Biochemist: What surface does this minibinder cover on its target, a PadR family transcriptional regulator from Chishuiella sp.?

The target is: MIDSQLYKGSLQPILLKLLQDNGKMYGYEMTQKIKLISNNQLEIKEGALYPALHKLEAQGIIEVEAEKIDGRIRKYYKLTEFGEKESVNRLQSIVNTLEQLQQLLQPQNI

The 66-residue starting binder is: SEEESEERRERLERIERLKREAISLFERYQRLIEEGIGEDDPELQELGQQLVIAVAMLASEIAALQ

Co-folded model of the target and the binder:
């Protein structure tokens, strides 16, 4: 099992993709989903997760809402209208970059 | 040292594996898009999630080579 040692800034695209696909999510659900999708190779700790979420909120990309469930207050995260548009643009940019890198990175090179 | 050379070799092998995986995921993802599969399709969503994670892991391994 690999501890989360992601390149700085790589977590935000992952969080946006999860929210785009699943709608609203609680913080622990995001960490559990990432662990599952990565075959337990990527375990994101709260110390990395919540600063990334706060940054996205400050940028207006996500919003936080409180719900009262079984007498407890739970916070969930979801994309704003701006965030929906931004998430699509960021994913498309990643895909375009990979396509260009595939053409430039010749598999038989050194 | 010999230990440092082996660690670098292992990292390069992981990078190559992640690169092939990301390319494979990207090609499958692109094919579904070209077929007109909608953004709500579970297969497309799973491929996109796998792709973003694979790219993030690849970038981290490359940064560690520094």
């Amino acid at each position: 099992m690999i501890d989360s040692q992601l390149y700085k800034g790589s977590l935000q695209p992952i969080l946006l993709k999860l929210l785009q696909d699943n709608g609203k999510m609680y913080g622990y659900e995001m960490t559990q989903k990432i662990k599952l999708i990565s075959n337990n190779q990527l375990e994101i700790k709260e110390g990395a997760l919540y600063p990334a979420l706060h940054k996205l909120e400050a940028q207006g990309i996500i919003e936080v809402e409180a719900e009262k469930i079984d007498g407890r207050i739970r916070k969930y995260y979801k994309l704003t209208e701006f965030g929906e548009k931004e998430s699509v643009n960021r994913l498309q940019s990643i895909v375009n970059t990979l396509e260009q890198l595939q053409q430039l990175l010749q598999p038989q090179n050194i | 040292s010999e230990e440092e050379s082996e660690e670098r070799r292992e990292r390069l092998e992981r990078i190559e594996r992640l690169k092939r995986e990301a390319i494979s995921l990207f090609e499958r993802y692109q094919r579904l898009i070209e077929e007109g599969i909608g953004e709500d399709d579970p297969e497309l969503q799973e491929l996109g999630q796998q792709l973003v994670i694979a790219v993030a892991m690849l970038a981290s391994e490359i940064a560690a080579l520094q």

Structural biologist: A largely helical, hydrophobic surface around the target's Ile14, Ile37, Val95 and Leu98, edged by Lys17 and Asp21. All structures and binding effects here are computed, not measured in a laboratory.

Biochemist: What about swapping leucine 51 to histidine, in the binder's second helix?

Structural biologist: It scores below the starting design. Leu51 only grazes target Leu98, and the candidate cannot be placed reliably, so the cause is unclear.

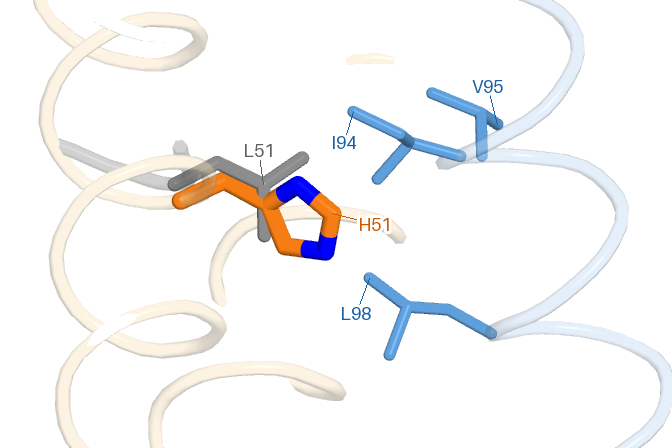
Leucine 51 (gray) to histidine (orange), overlaid on the earlier pose, with target Ile94, Val95 and Leu98 (blue). Dashes in these pictures mark polar contacts in a single prediction; the description keeps to bonds found in a majority of the models.

Biochemist: Glutamine 49 to tyrosine with valine 52 to tryptophan, in that helix?

Structural biologist: The calculation disfavors the pair. Gln49 hydrogen-bonds to target Asp21, while Val52 rests against target Pro13, Ile14 and Lys17. No dependable arrangement emerges, perhaps because the rings crowd this patch.

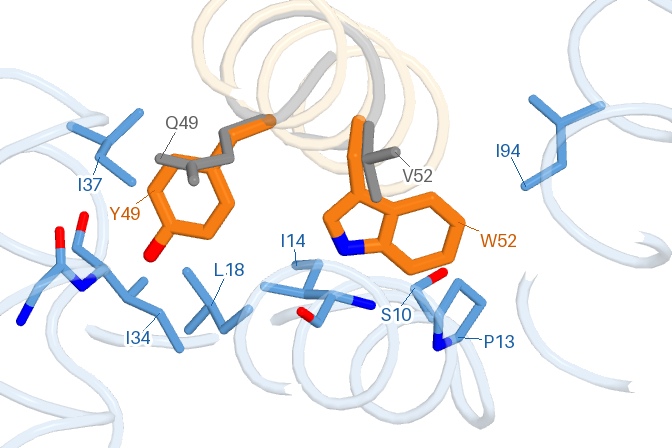
Glutamine 49 to tyrosine and valine 52 to tryptophan, overlaid on the earlier pose, with target Pro13, Ile14 and Ile37.

Biochemist: Glutamine 49 to aspartate alone?

Structural biologist: It is predicted to weaken binding. The new contacts are uncertain, but a carboxylate could repel target Asp21, the amide's former partner.

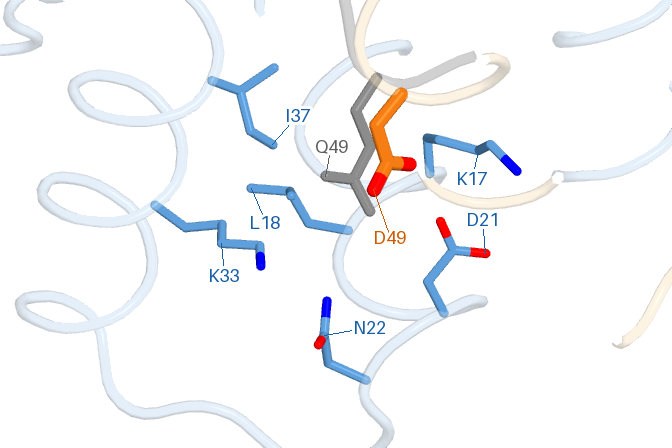
Glutamine 49 to aspartate, with target Lys17 and Asp21.

Biochemist: Leucine 51 to phenylalanine?

Structural biologist: The predicted effect is negative, with no trustworthy placement. As with histidine, a ring may fit poorly beside target Leu98.

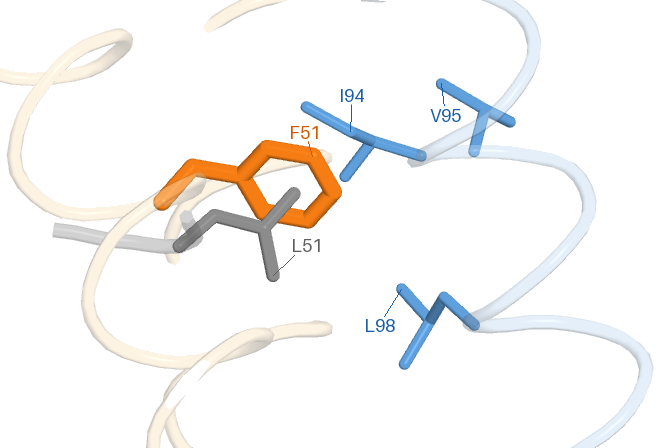
Leucine 51 to phenylalanine, with target Ile94 and Leu98.

Biochemist: Glycine 48 to tyrosine with glutamine 49 to leucine?

Structural biologist: This candidate is predicted to destabilize the complex, and its geometry is unresolved. Tyrosine adds bulk where Gly48 skims target Lys17, and leucine cannot hydrogen-bond to Asp21; either could matter.

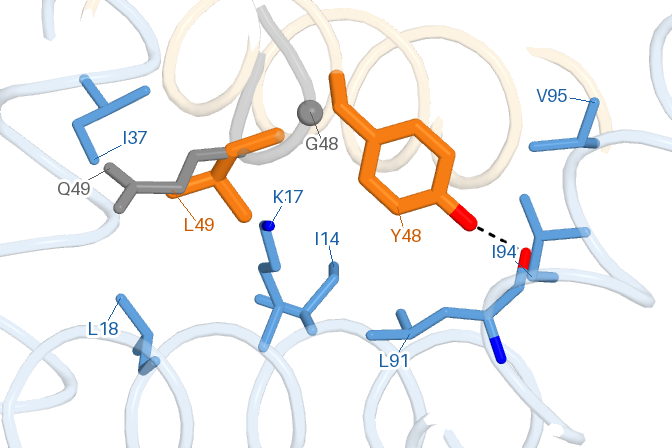
Glycine 48 to tyrosine and glutamine 49 to leucine, with target Lys17, Ile37 and Leu91.

Biochemist: Isoleucine 23 to phenylalanine, in the first helix?

Structural biologist: The calculation favors it, making it the running best. Ile23 hardly reaches target Gln102, whereas Phe23 lies against both Gln102 and Leu98, probably burying more hydrophobic surface.

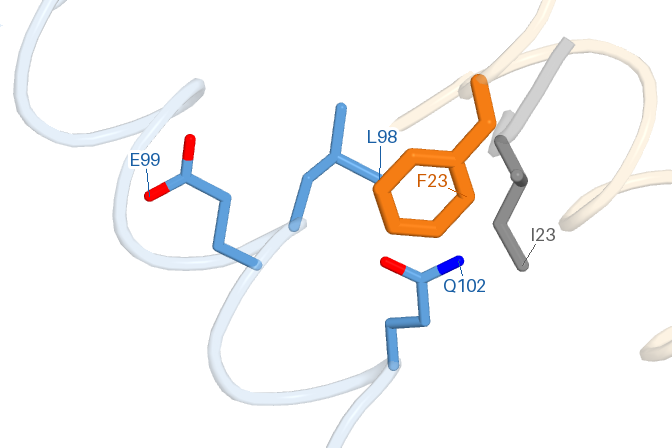
Isoleucine 23 to phenylalanine, with target Leu98 and Gln102.

Biochemist: Now isoleucine 53 to valine and alanine 56 to tyrosine, in the second helix?

Structural biologist: Together they are predicted to strengthen binding, and both are kept. Val53 retains target Ile14 and Ile37 while trading Ile34 for Ser38. Tyr56 keeps alanine's contacts with target Ser10 and Ile14 and adds Gly9, Leu11 and Leu42. Binder Glu46 gains a salt bridge to target Lys33, while binder Ser60 loses its hydrogen bond to the target's Tyr7 backbone. The ring plausibly fills a hollow, though neither swap is isolated.

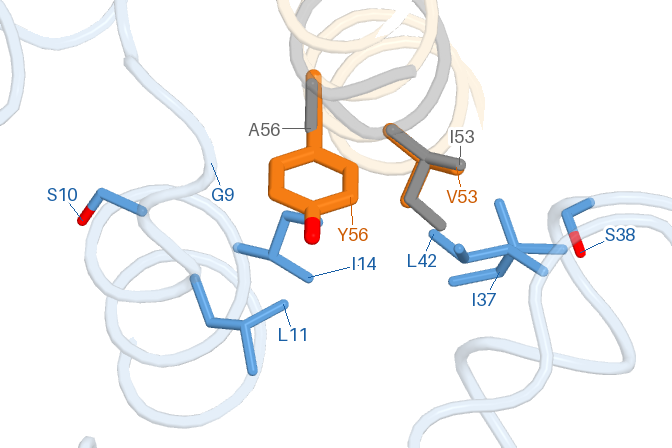
Isoleucine 53 to valine and alanine 56 to tyrosine, with target Leu11, Ile14, Ile37 and Leu42.

Biochemist: Tyrosine 56 to lysine?

Structural biologist: It scores far below the running best, without a reliable docking position. Lysine presumably sacrifices the ring's broad contact and brings charge near target Leu11, Ile14 and Leu42.

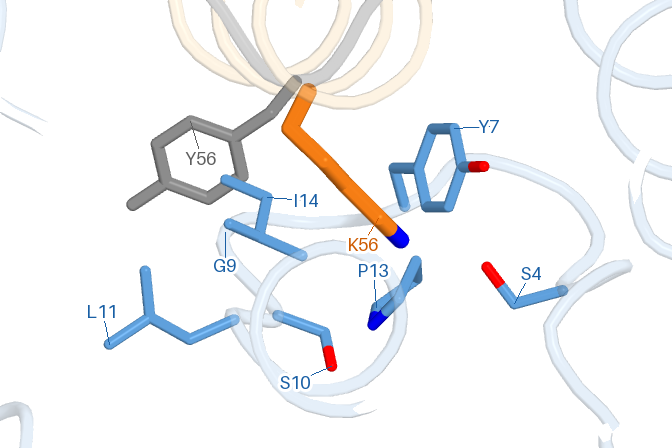
Tyrosine 56 to lysine, overlaid on the earlier pose, with target Ser10, Leu11 and Ile14.

Biochemist: Isoleucine 62 to methionine, late in the second helix?

Structural biologist: The predicted effect is positive, so it carries forward. Ile62 touches target Leu101 and Leu105, yet Met62 has no consistent partner in this candidate. Binder Phe26 gains target Glu99, but the Glu46 salt bridge disappears. These contacts don't explain the improvement.

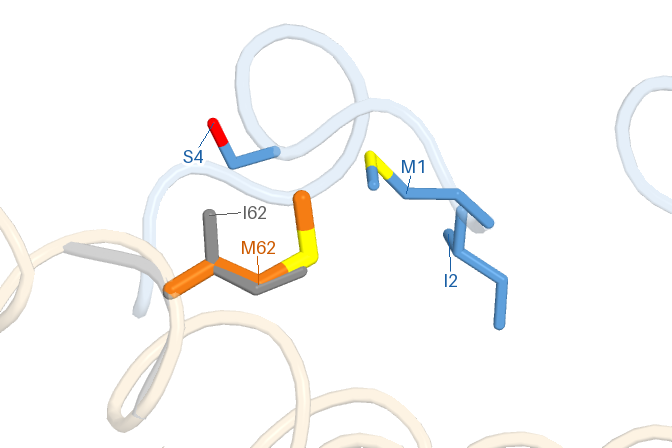
Isoleucine 62 to methionine, with the old binder overlaid on the new pose beside target Met1, Ile2 and Ser4.

Biochemist: Phenylalanine 26 to leucine and alanine 59 to glycine, one in each helix?

Structural biologist: The pair is predicted to stabilize the complex and joins the running best. Leu26 holds target Val95, Leu98 and Glu99 but releases Gln102. Ala59 sits against target Tyr7, whereas Gly59 merely brushes Leu6 and Tyr7. Smaller residues might let the helices settle better, but the contacts show no obvious gain.

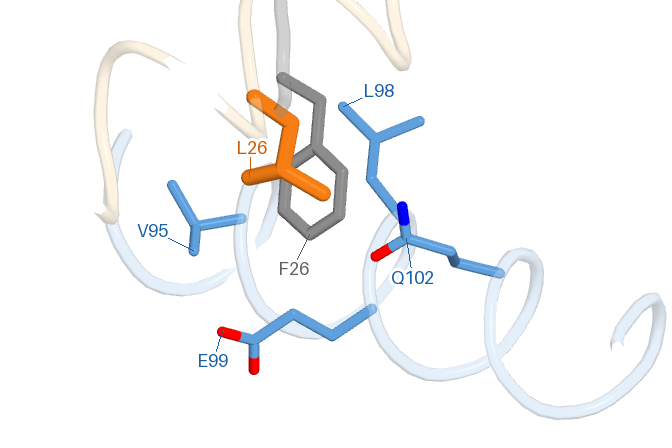
Phenylalanine 26 to leucine, with target Val95, Leu98 and Glu99.

Biochemist: Valine 52 to alanine with serine 60 to glutamine, in the second helix?

Structural biologist: This scores below the running best. Ala52 keeps target Ile14 and exchanges Lys17 for Ile94, while position 60 stays marginal near target Gly9. Binder Gln30 also loses a hydrogen bond to target Glu99, so the cost may be partly indirect.

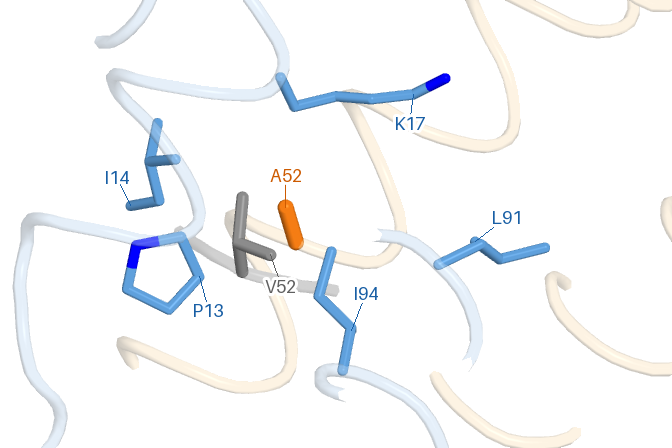
Valine 52 to alanine, with target Ile14, Lys17 and Ile94.

Biochemist: Serine 60 to glutamine with glutamate 3 to leucine, early in the first helix?

Structural biologist: That is disfavored by the calculation too. Position 3 has no lasting target contact either way. Gln60 hydrogen-bonds to the target's Gly9 backbone, but both Gln60 candidates lose first-helix contacts with target Glu99 and Leu101, suggesting an unhelpful shift.

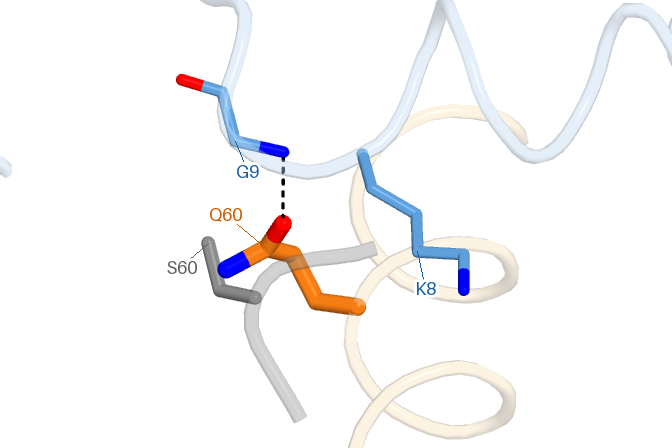
Serine 60 to glutamine, with target Lys8 and Gly9.

Biochemist: Glutamine 45 to valine, early in the second helix?

Structural biologist: It is predicted to weaken binding greatly. Both residues touch target Asp21, though binder Gln49 loses target Leu18. A branched, nonpolar side chain may suit this charged edge poorly, but the contacts hardly explain so large a drop.

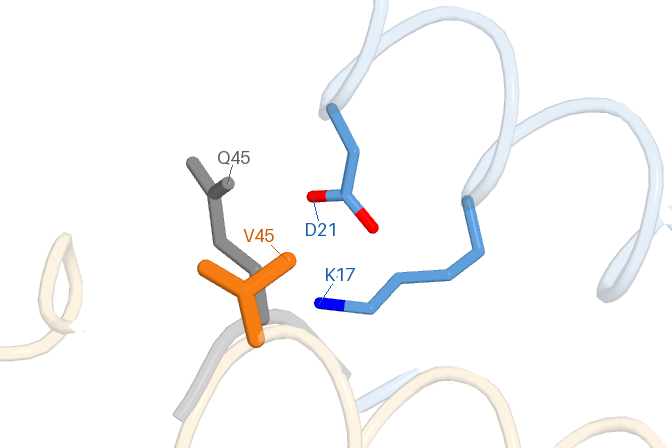
Glutamine 45 to valine, with target Lys17 and Asp21.

Biochemist: Glutamine 45 to asparagine with glutamine 49 to tryptophan?

Structural biologist: The predicted effect is strongly negative. Asn45 leaves target Asp21 to hydrogen-bond with Lys17. Trp49 keeps glutamine's partners and adds target Ile14, but binder Val52 and Val53 lose target Lys17 and Ile14, respectively. The large ring may displace its neighbors.

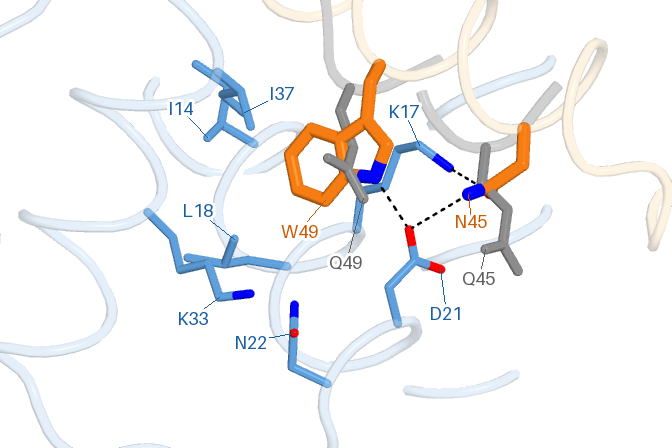
Glutamine 45 to asparagine and glutamine 49 to tryptophan, with target Ile14, Lys17 and Asp21.

Biochemist: Phenylalanine 23 to tyrosine with valine 55 to glutamate, across both helices?

Structural biologist: The calculation strongly disfavors them. Tyr23 loses phenylalanine's close fit against target Leu98, Leu101 and Gln102. Glu55 meets target Thr97 instead of Leu6, Ile94 and Leu98. Both add polarity at a hydrophobic patch, a likely cost that cannot be apportioned between them.

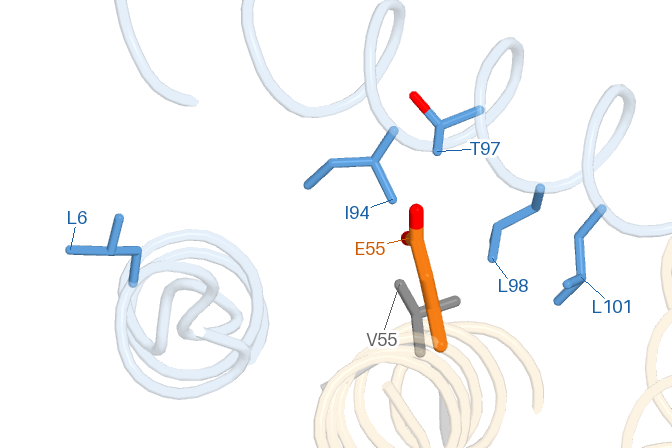
Valine 55 to glutamate, with target Leu6, Ile94, Thr97 and Leu98.

Biochemist: Glutamine 30 to lysine, in the first helix?

Structural biologist: The predicted effect is about neutral, so glutamine stays. A salt bridge replaces the hydrogen bond to target Glu99, apparently an even trade.

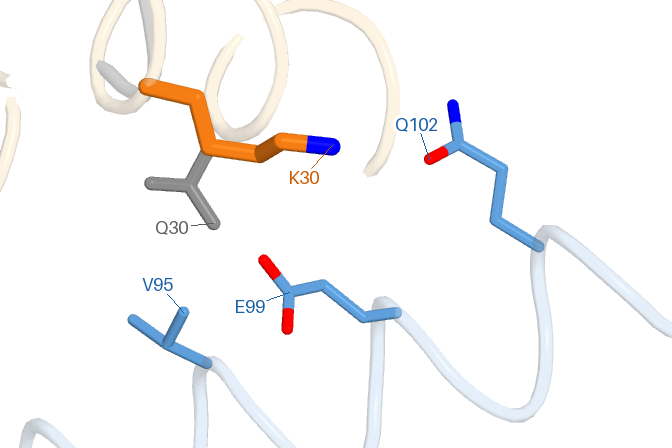
Glutamine 30 to lysine, with target Glu99.

Biochemist: Glutamine 49 to asparagine with methionine 57 to isoleucine, in the second helix?

Structural biologist: This scores far below the running best. Asn49 hydrogen-bonds to target Lys17 and Asp21 and still touches Ile37, but loses Leu18. Ile57 retains target Leu42 but loses Gln41. Shorter reach may cost more than added hydrogen bonds return.

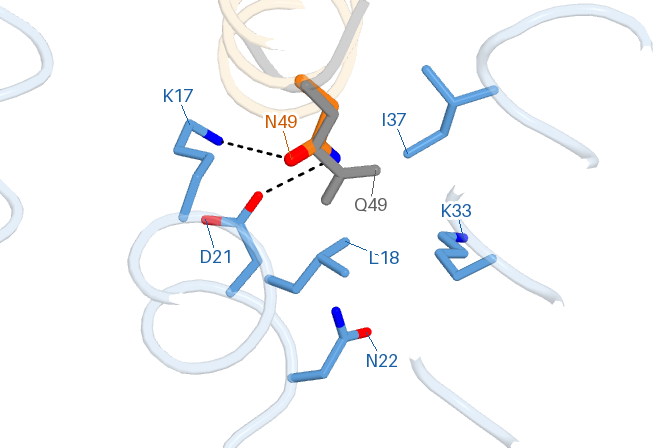
Glutamine 49 to asparagine, with target Lys17, Leu18 and Asp21.

Biochemist: Which design is best overall?

Structural biologist: The one carrying Phe23, Leu26, Val53, Tyr56, Gly59 and Met62. It scores far above the start, with a confidently predicted interface in which Met62 now meets target Tyr7.

Its sequence is: SEEESEERRERLERIERLKREAFSLLERYQRLIEEGIGEDDPELQELGQQLVVAVYMLGSEMAALQ

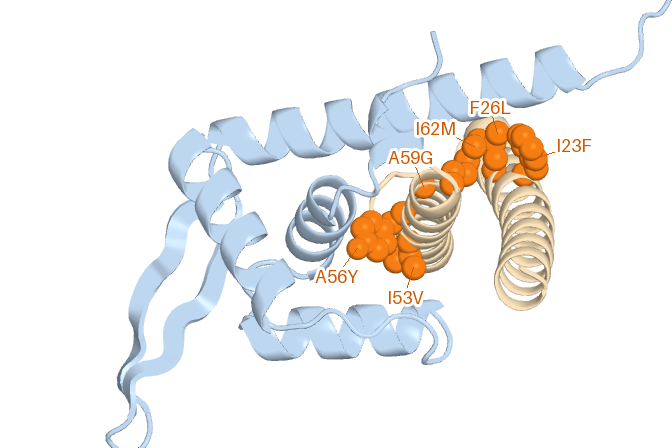
The final complex, with the target pale blue, the binder pale orange and changed side chains as orange spheres.

Biochemist: What does this target want from a binder?

Structural biologist: The predictions favor hydrophobic Phe23, Leu26 and Val55 around target Leu98, compact Val52 and Val53 over target Ile14, and aromatic Tyr56 with flexible Met57 beside target Leu42. At the edges they favor long polar side chains: Gln45 and Gln49 by target Asp21, and glutamine or lysine at binder position 30 by target Glu99.

On the binder, they argue against rings at 51, aspartate at 49, valine at 45 and lysine at 56. Paired swaps also caution, less conclusively, against polarity at 23 and 55, resizing 49 or 52, and glutamine at 60.